The starting design is a 64-residue minibinder against an EthD domain-containing protein from leotiomyceta. Every structure and binding outcome here is a computational prediction, not an assay result.

Target: MGKSQGLFSVTISAKRKPGMDEDAYHKYISETHAGHLKHLLVEKKIVDYTMDIENLFPNLPSINRSPYDAFVTIVFRNIEDYVSVKNDPHYMSVVNPDHGNFADGPSTMMSFGWFEKHVADGKLVEG

Starting design: SKSDLVALLEALLKGVDVEVDVEKRGDYYYVIITLLNSTSGIGKILLRLDAEQYRDLKEFMASR

Here is the predicted structure of the unmutated complex.
């Protein structure tokens, strides 16, 4: 089980498929891909689904920019909830194949960890 | 019963050839699983495991 708040997360450190326009990539994952996935996540009791889309400082030299194009986080209370998403027929037939439209799979990393909230919607989280 | 780590690995690695790299640092095992023929949009999985979880990983890998 997780620590103080009983939450787990997976973070996807994502790179776009070679040759894809950066703005087109960010639009695709935010609208199309998220659109395919978000209702299933609610059905499977996923707590949060967030994207940090790396485009705040587009003019920085490449050495000073993150090597990733996006960071996606999915938060869940039970590992079996997340496993049930991955094993769902909609995920396997729709969501999983959609990765081919935007992702550089070999360069994309998945990390699991404990998730903690300390401030949410501008308020302290008290446990 | 099947541990949560094993259930997760089964779901993530179904039908996928992998390479596993491990480095122990202190009380933890830092594991990189590289997915060699994945269609899931993921190329690597990064895990930090305690000794019991690492034993579970090794048993999972030996049984597949």

On the binder's first helix, Asp4, Leu8 and Leu12 rest against a target helix (Ile79, Tyr82, Val83, Lys86) and neighbouring strand residues Met110 and Phe112. A binder loop reaches target His99 through Ser40, and target Ile12 and Met110 through Ile42. From Gly43 into its third strand, the binder forms backbone hydrogen bonds with target Gly105, Thr108 and Met110. All mutations are in the binder.

## Trial 1

With L8V/G43H, predicted affinity falls far below that of the starting design, which remains the best so far. No reliable pose emerges. Valine shortens a helix side chain that met target Tyr82, Val83 and Phe112, while histidine adds bulk where the loop bonded to the target backbone. Either could be responsible.

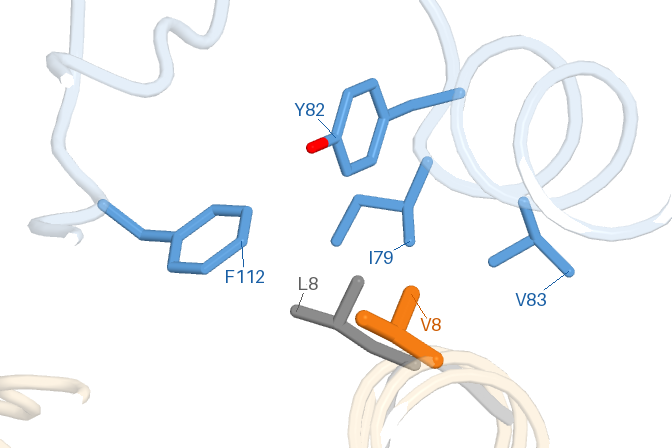
L8V, laid onto the earlier design's pose near target Tyr82, Val83 and Phe112, with the old side chain gray, the new one orange and target residues blue. Dashes in these pictures mark polar contacts in a single prediction; only those that persist from model to model count as bonds in the text.

## Trial 2

The S40T/I42M variant is predicted to bind less strongly and is dropped. Binder Thr40 touches target Asn96 instead of hydrogen-bonding to His99, and Met42 keeps target Met110 but loses Ile12. Either loss may loosen the loop.

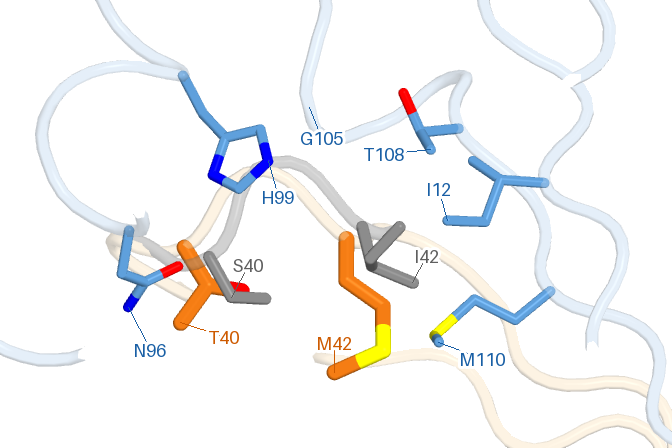
S40T/I42M with target Ile12, Asn96, His99 and Met110.

## Trial 3

K14Y/L47E is expected to leave the binder holding the target far less tightly, and is discarded. Binder Lys14 and Leu47 only grazed target Asn87 and Phe112, respectively, and the variant cannot be placed reliably. Such marginal contacts do not explain the decline.

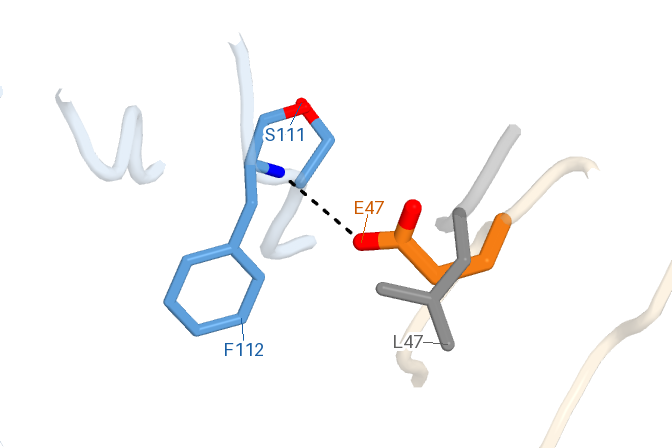
L47E beside target Ser111 and Phe112.

## Trial 4

In the L8F/L12E variant, predicted recognition of the target improves, making it the best design so far. Binder Phe8 trades target Val83 for Met110 while keeping Tyr82 and Phe112, a setting suited to an aromatic ring. Glu12 gives up target Phe112 and keeps Met110, but hydrogen-bonds to Tyr82 and forms a salt bridge with Lys86, which leucine merely touched. Both mutations may contribute.

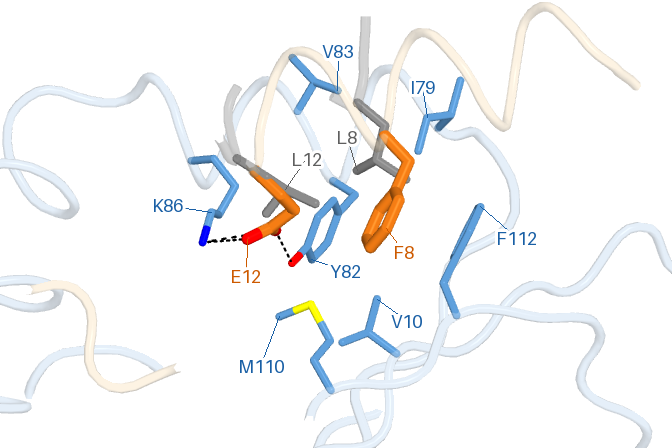
L8F/L12E among target Tyr82, Lys86, Met110 and Phe112.

## Trial 5

L47M lowers predicted affinity and is not kept. Leucine on the binder's third strand brushed target Phe112, whereas methionine makes no lasting contact. That small difference offers little explanation.

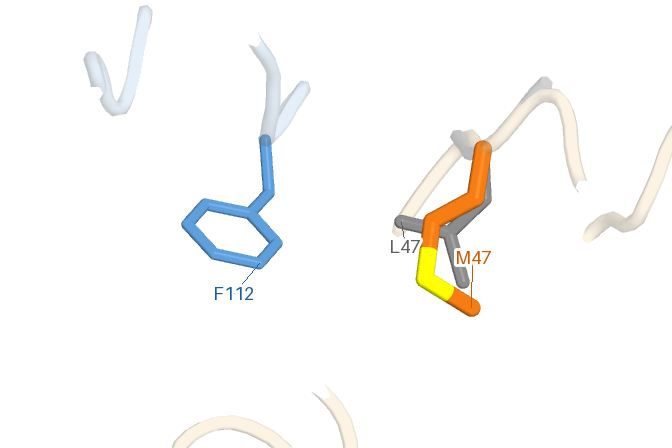
L47M near target Phe112.

## Trial 6

The L46K variant is predicted to bind about as strongly as the best design so far, which stands. Like leucine, binder Lys46 lies against target Met109 and bonds to Met110 through its backbone, suggesting that this strand position depends little on its side chain.

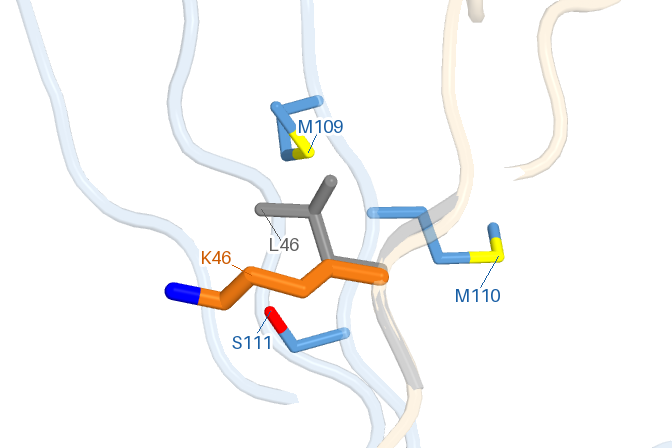
L46K with target Met109, Met110 and Ser111.

## Trial 7

As modelled, F8Y leaves the binder attached far less tightly, so phenylalanine stays. The ring sat among target Tyr82, Met110 and Phe112, but the variant has no dependable pose. This largely nonpolar site may have neither room nor a partner for the added hydroxyl.

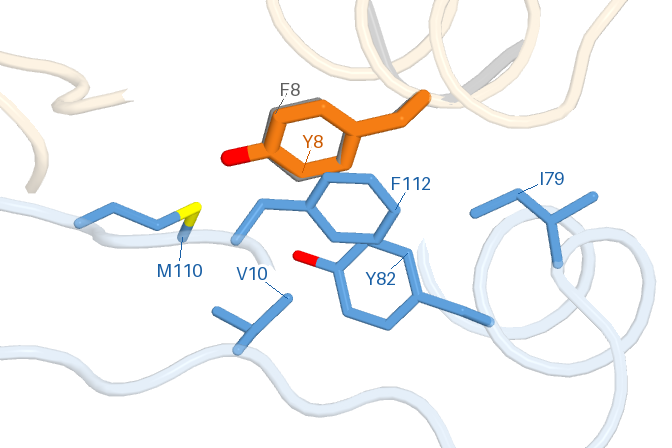
F8Y among target Tyr82, Met110 and Phe112.

## Trial 8

In the E12M variant, predicted recognition is poorer, and glutamate is retained. Methionine keeps contact with target Met110 but loses the hydrogen bond to Tyr82 and the salt bridge with Lys86. These polar interactions appear to be worth more than extra hydrophobicity here.

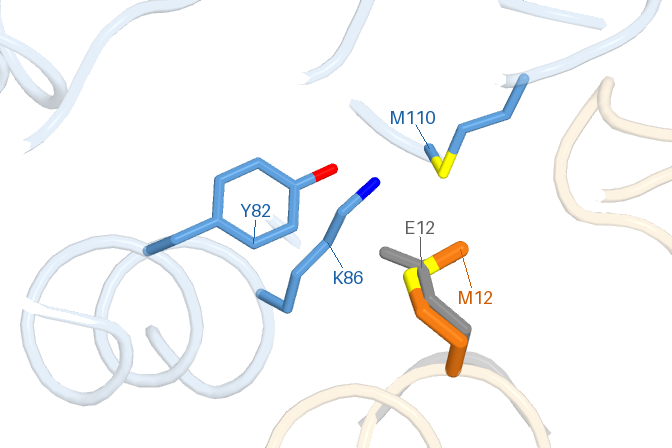
E12M with target Tyr82, Lys86 and Met110.

## Trial 9

A7K/K44Y raises predicted affinity and becomes the best design so far. Binder Lys7 keeps alanine's contact with target Ile79 and reaches Glu80 to form a salt bridge. Tyr44 preserves the strand's backbone bonds, rests on target Thr108 as well as Met109, and hydrogen-bonds to Tyr68. Either new polar interaction could account for the gain.

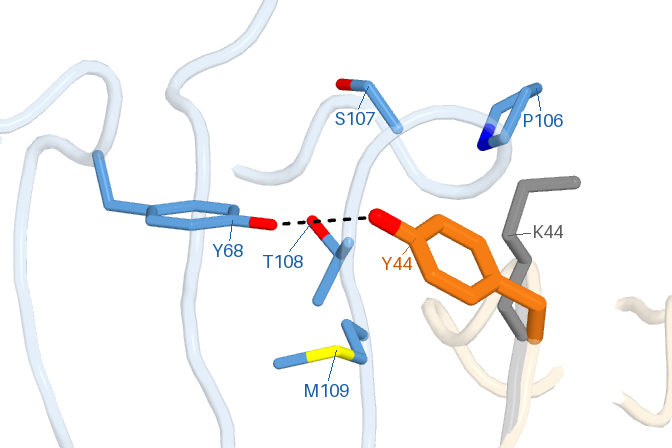
K44Y with target Tyr68, Thr108 and Met109.

## Trial 10

The L5V/A11Y variant is expected to bind less strongly and is set aside. Binder position 5 still only skims target Phe112, and Tyr11 meets Val83 as alanine did. The much larger ring gains no new partner, but the contacts leave the decline unexplained.

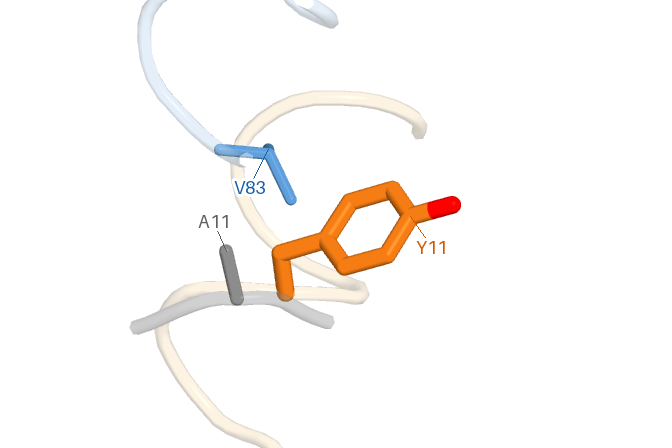
A11Y beside target Val83.

## Trial 11

G41Q is predicted to leave binding about as tight, and is not adopted. Where glycine had only glancing contacts, binder Gln41 hydrogen-bonds to target Tyr91 and His99. However, Ser40 loses its bond to His99 and Ile42 shifts from target Ile12 to Thr108, so gains and losses may cancel.

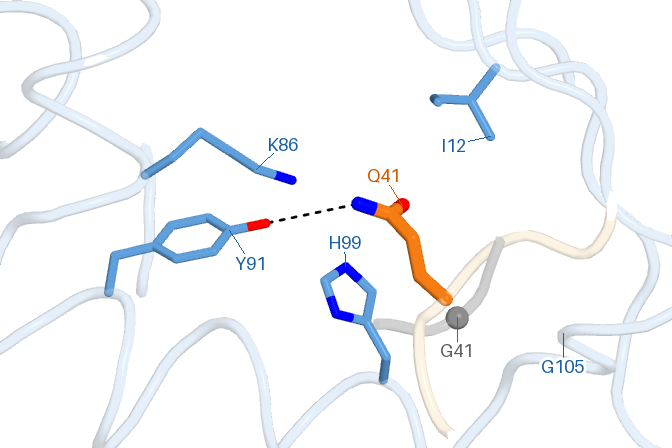
G41Q with target Ile12, Tyr91 and His99.

## Trial 12

In the E12L/G43S variant, predicted recognition is far poorer, and neither mutation is kept. Binder Leu12 loses the polar links to target Tyr82 and Lys86. Ser43 touches target Pro106 and replaces the backbone-to-backbone bond with Gly105 by a side-chain bond. The binder's Ser40 and Tyr44 also lose their hydrogen bonds to target His99 and Tyr68. Both sites plausibly contribute.

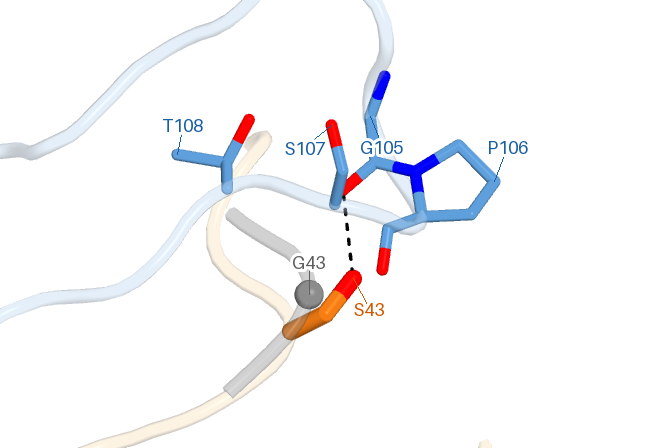
G43S beside target Gly105, Pro106 and Thr108.

## Trial 13

A11Q/L46N leaves predicted affinity about level, so the best design so far is unchanged. Binder Gln11 keeps target Val83, touches Lys86 and hydrogen-bonds to Asn87, without evident net benefit. Asn46 retains leucine's contacts with target Met109 and Met110, again suggesting a tolerant position.

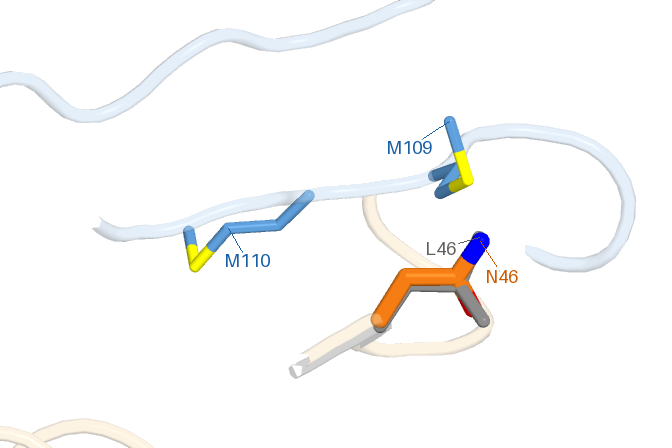
L46N with target Met109 and Met110.

## Trial 14

The D4S/L5F variant is expected to bind about as strongly and is not carried forward. Binder Ser4 touches the target's Phe8 and Ile79, as aspartate did. Phe5 makes fuller contact with target Phe112 than leucine, but Ala11 loses target Val83, perhaps offsetting this.

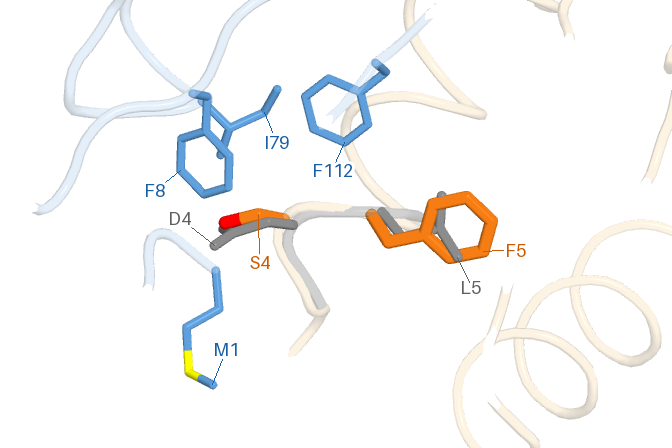
D4S/L5F near target Phe8, Ile79 and Phe112.

## Trial 15

F8V/I42R is predicted to leave the binder bound less tightly, and is dropped. Binder Val8 touches target Ile79 and Phe112 but no longer reaches Tyr82 or Met110. Arg42 gains a hydrogen bond to target His99 while bringing positive charge close to Lys86. Lost packing, repulsion or both may be responsible.

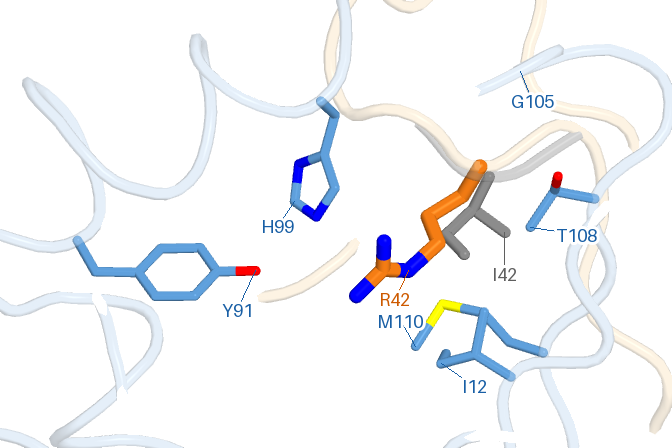
I42R among target Ile12, His99 and Met110.

## Trial 16

In the G43N variant, predicted recognition is far poorer, so glycine stays. Binder Asn43 meets target Pro106 and keeps the backbone bond to Thr108 but loses that to Gly105, and neighbouring Tyr44 loses its bond to target Tyr68. A side chain here seems to disturb the loop's close approach.

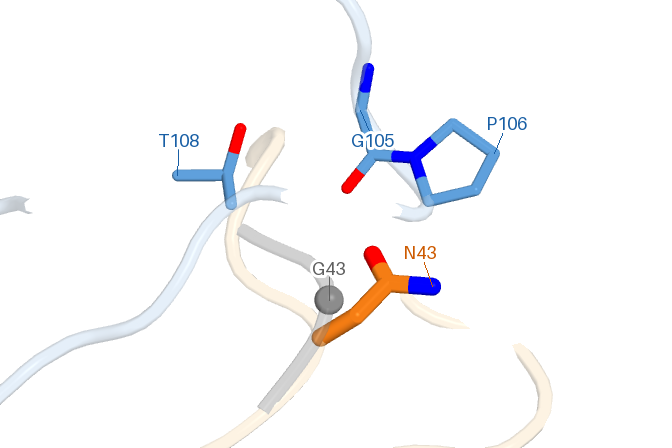
G43N beside target Gly105, Pro106 and Thr108.

## Trial 17

D4V improves predicted affinity and gives the best design so far. Valine keeps aspartate's contacts with the target's Phe8 and Ile79 and adds Phe112. A branched nonpolar side chain likely suits this hydrophobic patch better than a carboxylate.

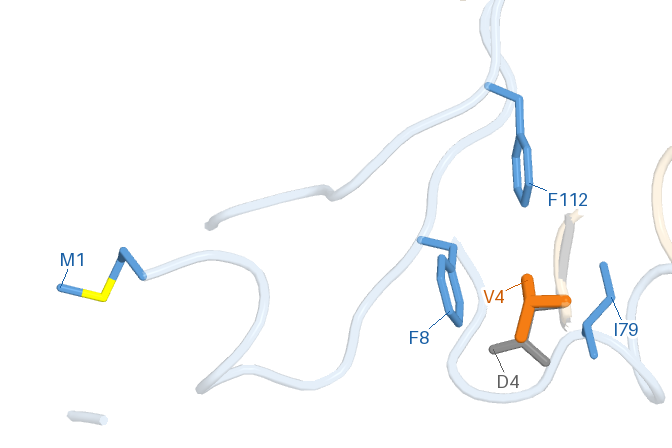
D4V with target Phe8, Ile79 and Phe112.

## Trial 18

The F8Y/T39F variant is predicted to bind far less strongly and is discarded. Binder Phe39 only brushes target Asn96, as threonine did. Tyr8 keeps the ring's contacts and adds target Val10, but gains no hydrogen bond. Since F8Y alone was similarly unfavorable, an unpaired hydroxyl is a likely cause.

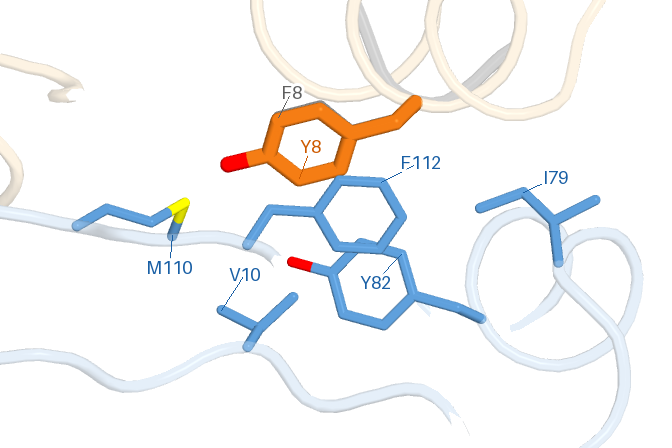
F8Y among target Val10, Tyr82, Met110 and Phe112.

## Trial 19

G43T leaves computed binding far weaker and is not kept. Like serine, binder Thr43 touches target Pro106 and bonds to Gly105 through its side chain instead of its backbone, while Tyr44 again loses target Tyr68. Even a small side chain appears to disrupt this loop.

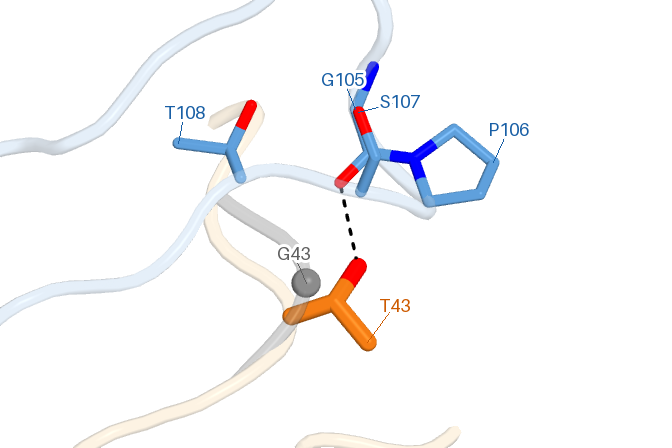
G43T beside target Gly105, Pro106 and Thr108.

## Final design

The best design overall comes from trial 17 and carries D4V/A7K/L8F/L12E/K44Y. It is predicted to bind far better than the starting design, with a confidently modelled interface.

Final sequence: SKSVLVKFLEAELKGVDVEVDVEKRGDYYYVIITLLNSTSGIGYILLRLDAEQYRDLKEFMASR

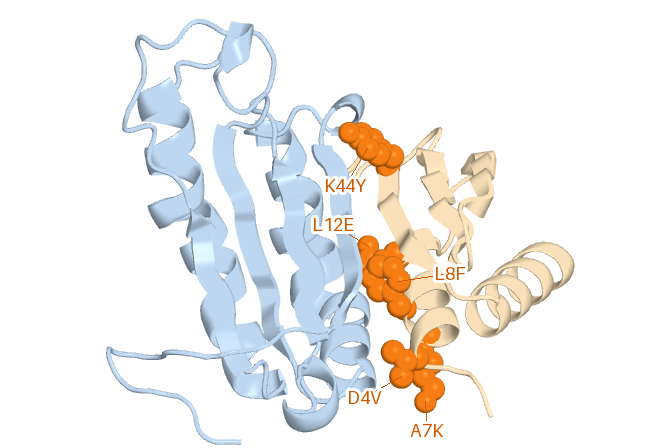
The final complex, with the target pale blue, the binder pale orange and side chains that differ from the start as orange spheres.

## What the target wants

The predictions favor a binder helix that covers the target's hydrophobic patch and pairs with the charges beside it. Binder position 4 suits valine against target Phe8, Ile79 and Phe112. Position 8 suits phenylalanine among target Tyr82, Met110 and Phe112, with tyrosine strongly disfavored. Position 12 suits glutamate, which engages target Tyr82 and Lys86, over a nonpolar residue. Lys7 facing target Glu80 and Tyr44 reaching target Tyr68 are favored as a pair.

The predictions also favor preserving the backbone bonds from the binder's loop and third strand to target Gly105, Thr108 and Met110. Position 43 needs glycine, as every variant with a side chain there fares far worse. Ile42 and Ile45 supply nonpolar contact with target Met110, and Ser40 and Leu47 are best left alone, although the evidence for 40 and 42 comes only from combined mutations. Position 46 tolerates polar residues, and extra hydrogen bonds from positions 11 and 41 bring no clear predicted gain.